# Designing a minibinder against FabZ

The target is the bacterial 3-hydroxyacyl-[acyl-carrier-protein] dehydratase FabZ.

Target sequence: MASDQDALDPRAVLDHLPHRFPFLLVDRVQEVVIDERIVATKNVSFNEPYFEGHFPGDPVMPGVLQVEALAQAAVILASVSKDVQWEAGGGVLLMGLDKVRFRRKVVPGDVLRLEVEVARVRGPTWRVRGQASVEGEKAAEATILAAFTEPAG

Starting binder: SWELELKVKNMKIPAPNPYAYVLHRLKYALEEFIEESDDPEKIKHAEFELKAAEKWIKRYENQ

Here is the predicted structure of the unmutated complex.
């Protein structure tokens, strides 16, 4: 029976995003509250493609990929909330990005917590706030504007 | 410190597949930041981020 936790089976992430290796940056969805918020995680390991050549002895996850991870979490939230499948002719279109901040390094061994919440709704358009953190310390932030596209017929 | 704040322009980007949108927007914002900033340490950080964005965009476009 579905519960107020609204956690997804980890493999269910694949049903809500088209991203596959190496572009998929969400490992687990811990909570989805329909039309309101999502909490997801990304385990950061040494064996990630974005560490290649950067830098021997000093691997740092780029903040741009943390924002990409927040966008992926936002798409999952929208997909689950509107019962939209990528392959069904409808979807989520990212339309804007604002208030992007990087605050601290994220390194192998960290678990990146991805929190996205709906801040404003105007018709099919959502403005969401995203925050990526490690052990309660902010690492990246972004505001994302997303719109739902209706399934073709 | 590692802090960096980007000003992202309000631009229409053709409806790309979801792989590229965020990275393209951030690429342009980082280029502008590097051009306009006078803080060497922030420029170094932004250049790291820009290289990462460009590499990921190319990987994305070459699949």
């Amino acid at each position: 029976m579905a519960s107020d936790q609204d956690a997804l089976d980890p493999r269910a992430v694949l049903d809500h995003l088209p991203h596959r290796f190496p572009f998929l940056l969400v490992d687990r969805v811990q909570e989805v509250v329909i039309d309101e918020r999502i909490v997801a995680t990304k385990n950061v390991s040494f064996n990630e493609p974005y560490f290649e050549g950067h830098f021997p002895g000093d691997p740092v996850m780029p903040g741009v990929l943390q924002v990409e991870a927040l966008a992926q979490a936002a798409v999952i939230l929208a997909s689950v909330s509107k019962d939209v499948q990528w392959e069904a002719g409808g979807g989520v279109l990212l339309m804007g990005l604002d208030k992007v901040r990087f605050r601290r390094k994220v390194v192998p061994g960290d678990v990146l917590r991805l929190e996205v919440e709906v801040a404003r709704v105007r018709g099919p358009t959502w403005r969401v706030r995203g925050q990526a953190s490690v052990e309660g310390e902010k690492a990246a932030e972004a505001t994302i504007l997303a719109a739902f596209t209706e399934p073709a017929g | 410190s590692w802090e960096l704040e980007l000003k992202v322009k309000n631009m229409k980007i053709p409806a790309p597949n979801p792989y590229a949108y965020v990275l393209h927007r951030l690429k342009y914002a980082l280029e502008e930041f590097i051009e306009e900033s006078d803080d060497p340490e922030k420029i170094k950080h932004a250049e790291f981020e820009l290289k990462a964005a460009e590499k990921w965009i190319k990987r994305y476009e070459n699949q």

Every complex described here is a computer model, so the binding outcomes are predictions and not measurements.

## The binder's strand and its neighbors

The first candidate changes E to Y at position 5 and L to Y at position 6, and it is predicted to bind far worse than the start. Binder Y6 keeps the backbone hydrogen bond to target V100 and still lies against V100 and F102. Y5 touches the target's K99 and R101 but cannot form the salt bridge that E5 makes with R101. The lost charge or the added bulk could be responsible, and the start remains the working design.

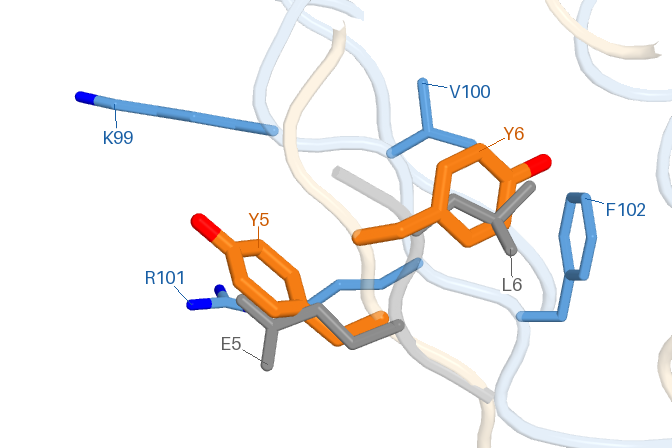
E to Y at position 5 and L to Y at position 6 beside target K99, V100, R101 and F102, with old side chains gray, new ones orange and target residues blue. In every panel, a dashed line is a polar contact in that particular model; the text counts only contacts that most of the models share.

Next come L to Q at position 6, F to L at position 48 and Y to I at position 60. Predicted binding is worse. Polar Q6 loses both the bond to target V100 and the contact with F102. On the binder's second helix, F48 reaches target H54, F55, V60 and P62, whereas L48 reaches only F55. I60 still meets target F23, so the other two substitutions are likelier culprits.

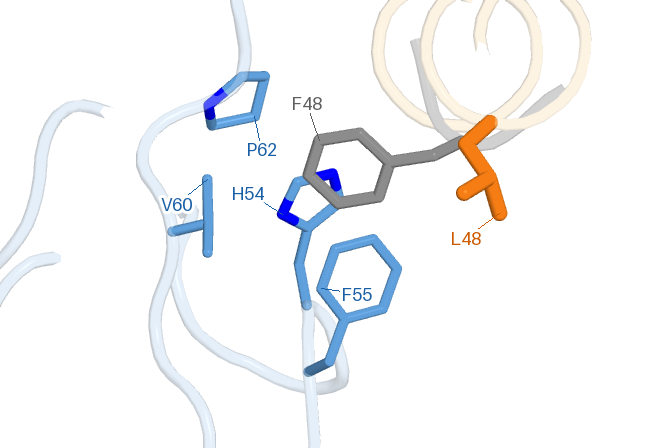
F to L at position 48, with target H54, F55, V60 and P62.

## The two helices and the target's V64–E68 region

With Y to F at position 19 and W to R at position 56, the binder is predicted to bind better. On its first helix, Y19 sits by target P18 and H19, while F19 keeps H19 and reaches E68, A71, Q72 and V75. R56 gives up tryptophan's contacts with target P49 and Y50, but hydrogen-bonds to the backbone of P22 and F23 and forms a salt bridge with E68. Either the better-seated ring or the new polar bonds could explain the gain. This becomes the working design.

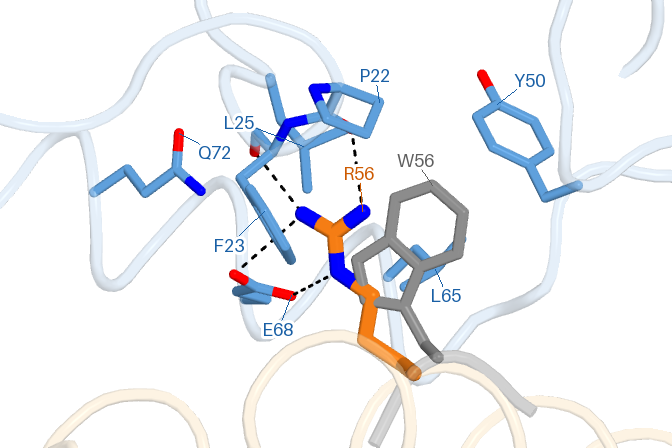
W to R at position 56, with target P22, F23, Y50, L65 and E68.

Changing P to L at position 18 and E to I at position 49 gives a candidate predicted to bind far worse. Binder L18 keeps target V92 but loses L94. E49 hydrogen-bonds to the backbone of target G63 and V64 at the start of a helix, where exposed NH groups typically welcome a carboxylate. Isoleucine still touches V64 and F102 but cannot accept those bonds, a plausible cost.

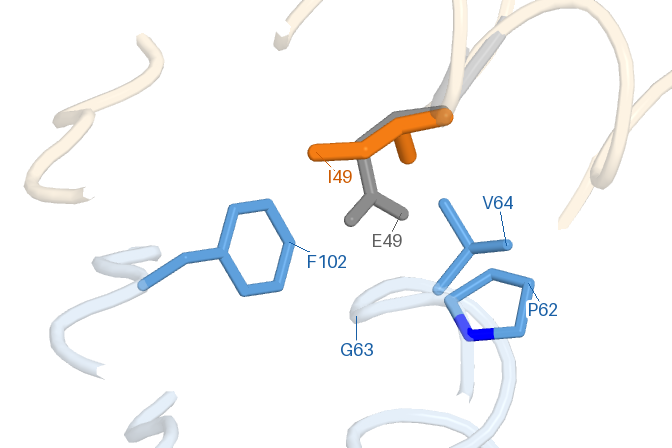
E to I at position 49, with target P62, G63, V64 and F102.

The pairing of V to A at position 22 with A to R at position 53 is also predicted to bind far worse. Binder A22 loses valine's contact with target L94, and R53 only grazes target V64, against which alanine sits snugly. The first substitution probably leaves a gap, while the second puts a long, charged group beside a nonpolar surface.

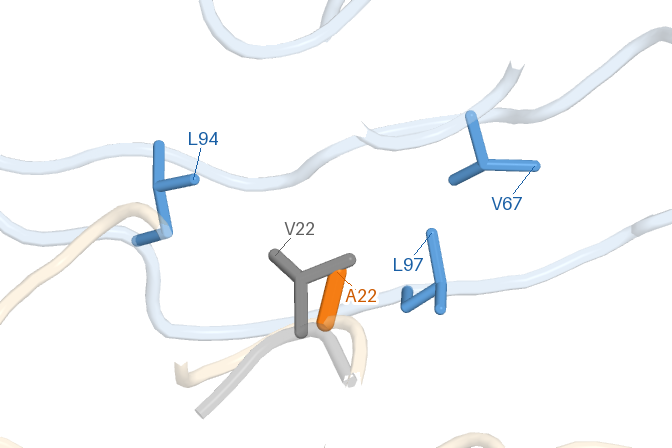
V to A at position 22, with target V67, L94 and L97.

Another candidate takes F to D at position 48 and E to L at position 49, and its predicted binding is worse. Of the phenylalanine's target partners, D48 retains only F55. L49 touches the same target residues as glutamate but makes no hydrogen bonds to G63 or V64, which suggests that filling this space is not enough.

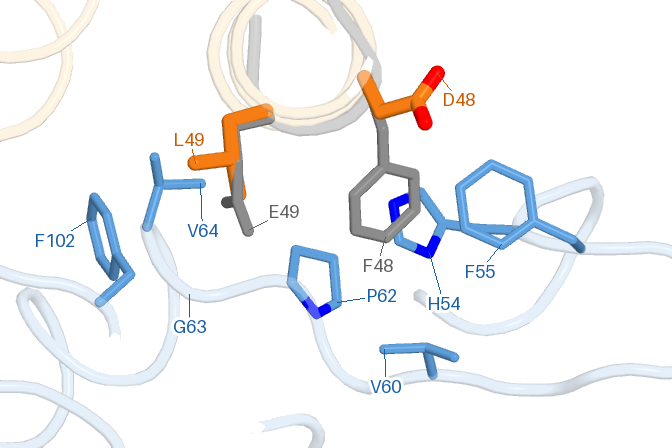
F to D at position 48 and E to L at position 49, with target H54, F55, V60, P62, G63, V64 and F102.

Y to N at position 21, E to R at position 49 and K to Q at position 55 together are predicted to bind far worse. The model cannot place this binder reliably, so only the old contacts offer clues. Binder Y21 lies along target L94 and M95 and bonds to the M95 backbone, while K55 contributes little contact. Reversing the charge at 49 would probably suit the target's backbone NH groups poorly.

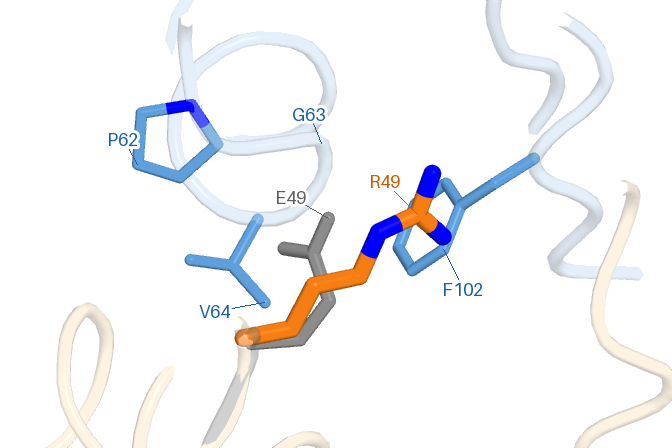
E to R at position 49, laid onto the earlier design's pose, with target P62, G63, V64 and F102.

For L to A at position 30 plus E to N at position 49, the prediction is again far worse binding, with no dependable placement. Binder L30 only brushes target V64, though it may support the binder's own fold. Asparagine can form hydrogen bonds, but it is neutral and perhaps too short to reach the target backbone as glutamate does.

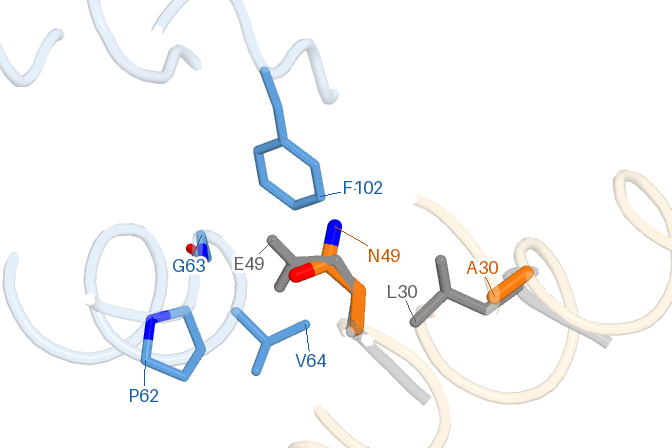
L to A at position 30 and E to N at position 49, laid onto the earlier design's pose, with target P62, G63, V64 and F102.

## The target's L94–F102 stretch and the helices around it

This candidate combines L to M at position 6, F to L at position 19 and R to M at position 25. It is predicted to bind far worse. The binder moves on the target, and neither M6 nor L19 holds a consistent contact, so the strand's bond to target V100 and the ring's contacts around A71 are gone. M25 picks up target L94 and L97, apparently too little to compensate.

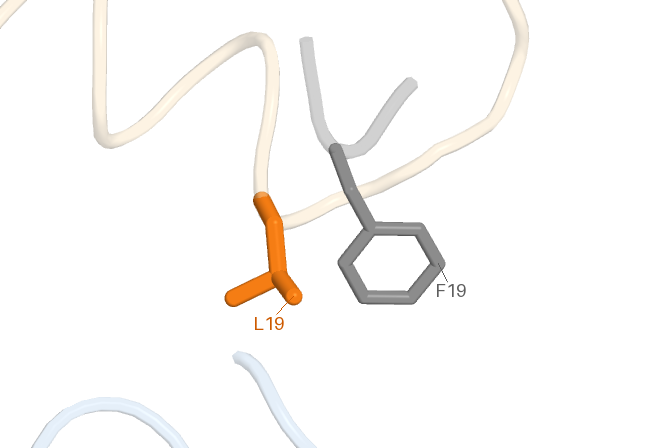
F to L at position 19, with the old binder laid onto the new pose and no target residue near enough to draw.

Far worse binding is likewise predicted for V to L at position 8 with E to M at position 49. No trustworthy arrangement emerges. In the working design, V8 nestles against target L97 and V100, where leucine might crowd. Methionine has roughly glutamate's reach but no carboxylate for the target's G63 and V64.

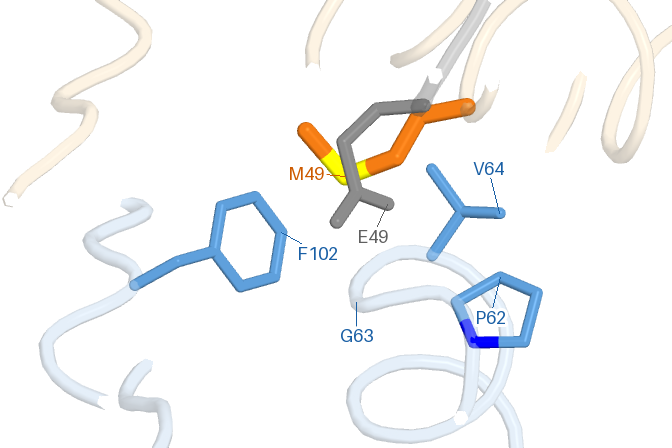
E to M at position 49, with target P62, G63, V64 and F102.

A candidate with V to L at position 22 and R to W at position 56 is predicted to bind about as well as the working design. Binder L22 adds target L97 to its contact with L94. W56 recovers target P49 and Y50 but gives up arginine's backbone bonds and its salt bridge to E68. A gain and a loss may cancel, or both may be small. The working design stays as it is.

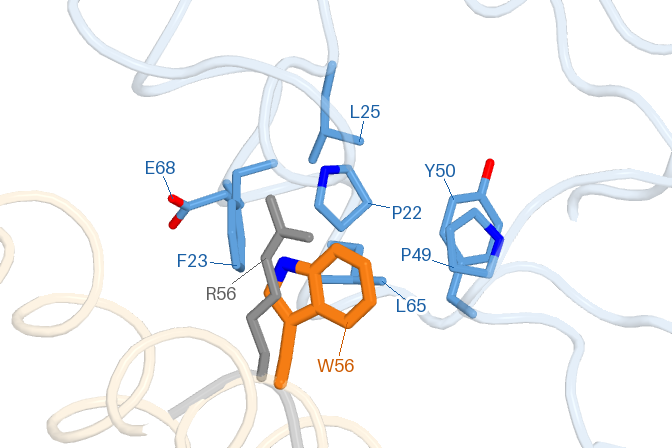
R to W at position 56, with target P22, F23, P49, Y50, L65 and E68.

Substituting F to I at position 19 and E to A at position 49 leaves the binder predicted to bind far worse. Its position on the target is uncertain. Branched isoleucine may not reproduce the flat ring's fit among target H19, A71 and Q72, and alanine cannot supply glutamate's hydrogen bonds.

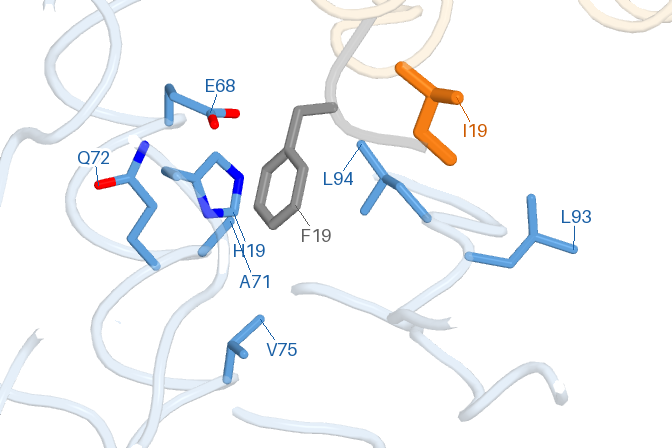
F to I at position 19, with target H19, E68, A71, Q72 and V75.

Y to Q at position 21 together with V to L at position 22 is predicted to bind better. Binder Q21 hardly reaches target L94 and drops tyrosine's bond to the M95 backbone, but binder R25 now makes a bond there. L22 again spans target L94 and L97, and binder N10 gains a bond to the L97 backbone. Fuller nonpolar contact and rearranged hydrogen bonds may both help. Both substitutions enter the working design.

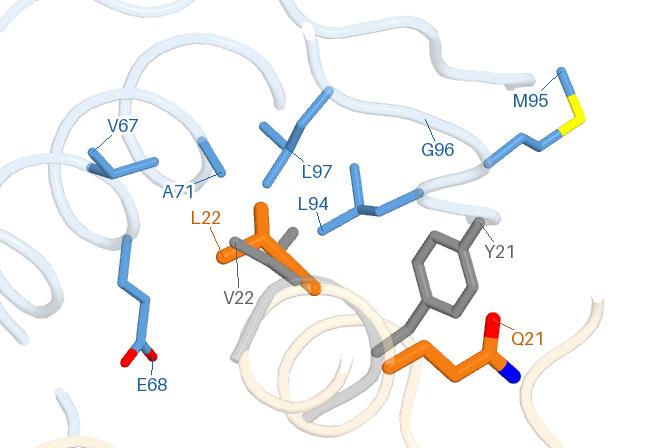
Y to Q at position 21 and V to L at position 22, with target V67, L94, M95, G96 and L97.

With L to F at position 6 and L to F at position 30, predicted binding is essentially unchanged. Binder F6 stays against target V100 and F102 but loses the backbone bond. F30 reaches target V64 and F102, which leucine scarcely does, while binder L22 loses L94 and L97. The extra bulk seems to trade one contact for another, and neither substitution is kept.

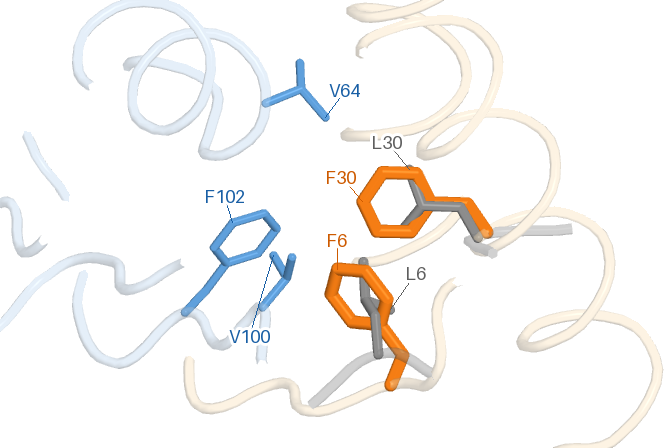
L to F at positions 6 and 30, with target V64, V100 and F102.

## The flanks of the interface

P to R at position 18 and A to Y at position 53 yield a candidate predicted to bind far worse. Binder P18 covers target V92, L93 and L94, whereas R18 meets only L93. Y53, like R53 earlier, makes little contact with target V64 despite its size. Both sites appear to suit compact, nonpolar residues.

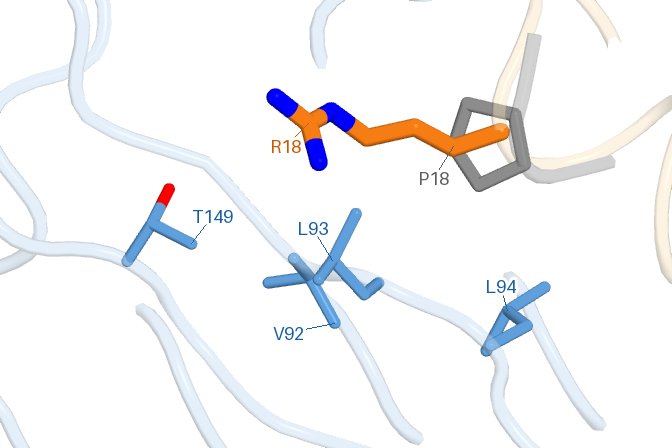
P to R at position 18, with target V92, L93 and L94.

The next candidate carries L to A at position 4, R to K at position 56 and Y to K at position 60. It is predicted to bind far worse, and the model finds no convincing complex. In the working design, L4 rests on target F102 and pairs with its backbone, and Y60 touches target F23 and hydrogen-bonds to H19 and E68. Alanine would cover less of F102, and the lysines may not reproduce the bonding geometry of arginine and tyrosine.

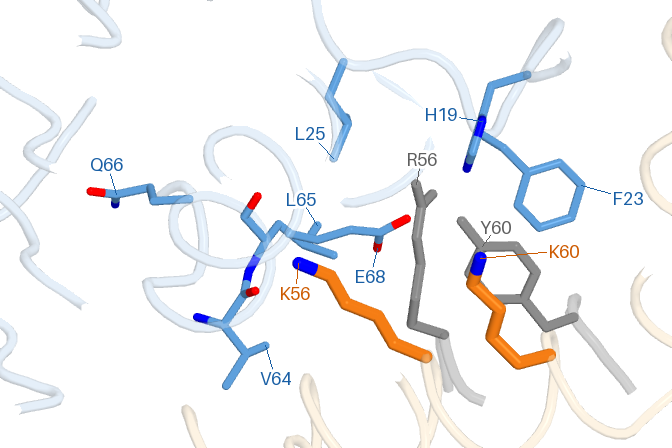
R to K at position 56 and Y to K at position 60, laid onto the earlier design's pose, with target H19, F23, L65 and E68.

With E to D at position 5, N to P at position 10 and H to Y at position 24, the binder is predicted to bind better. E5 by now only touches target R101, whereas D5 forms a salt bridge with R103. P10 loses asparagine's contacts with target G96 and L97, and position 24 has no persistent target contact as either residue. The salt bridge may help, and proline might stiffen the binder's loop, but the contacts cannot apportion the gain. All three substitutions are carried forward.

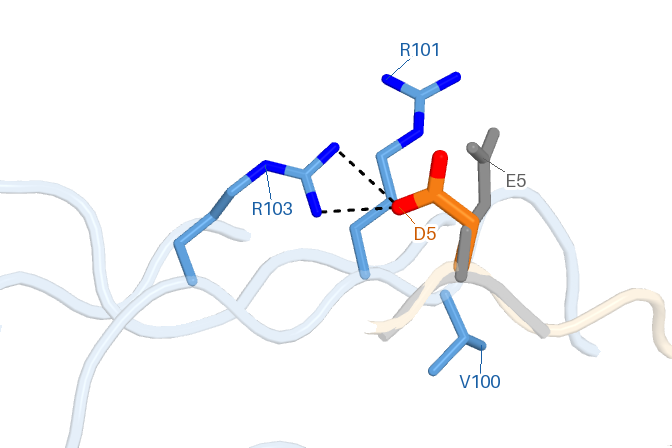
E to D at position 5, with target V100, R101 and R103.

## The whole interface

That candidate is the best overall. It is predicted to bind far better than the start, and its interface is modeled with confidence. It carries D5, P10, F19, Q21, L22, Y24 and R56.

Final binder: SWELDLKVKPMKIPAPNPFAQLLYRLKYALEEFIEESDDPEKIKHAEFELKAAEKRIKRYENQ

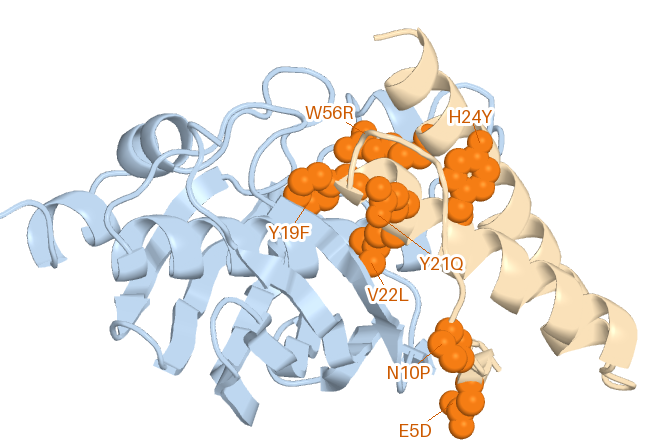
The final complex, with the target pale blue, the binder pale orange and side chains that differ from the start as orange spheres.

Since substitutions always come in groups, each preference below is an inference. The predictions favor a binder strand that pairs with target V100 and F102 through L6 and L4, with an acidic residue at 5 near the target's arginines. On the first helix, they favor compact P18 against target V92–L94, phenylalanine at 19 near A71 and Q72, and leucines at 22 and 26 over V67 and L97.

On the second helix, the most consistent preference is glutamate at 49, bonded to the backbone of target G63 and V64: every candidate replacing it is predicted to bind worse. Beside it, the models favor aromatic F48 and small A53. R56 and Y60 provide polar partners for target E68, although tryptophan at 56 is tolerated alongside L22.

The predictions argue against losing the carboxylate at 49, putting bulky residues at 18 or 53, shrinking 22 or 48, and replacing the ring at 19 with an aliphatic side chain.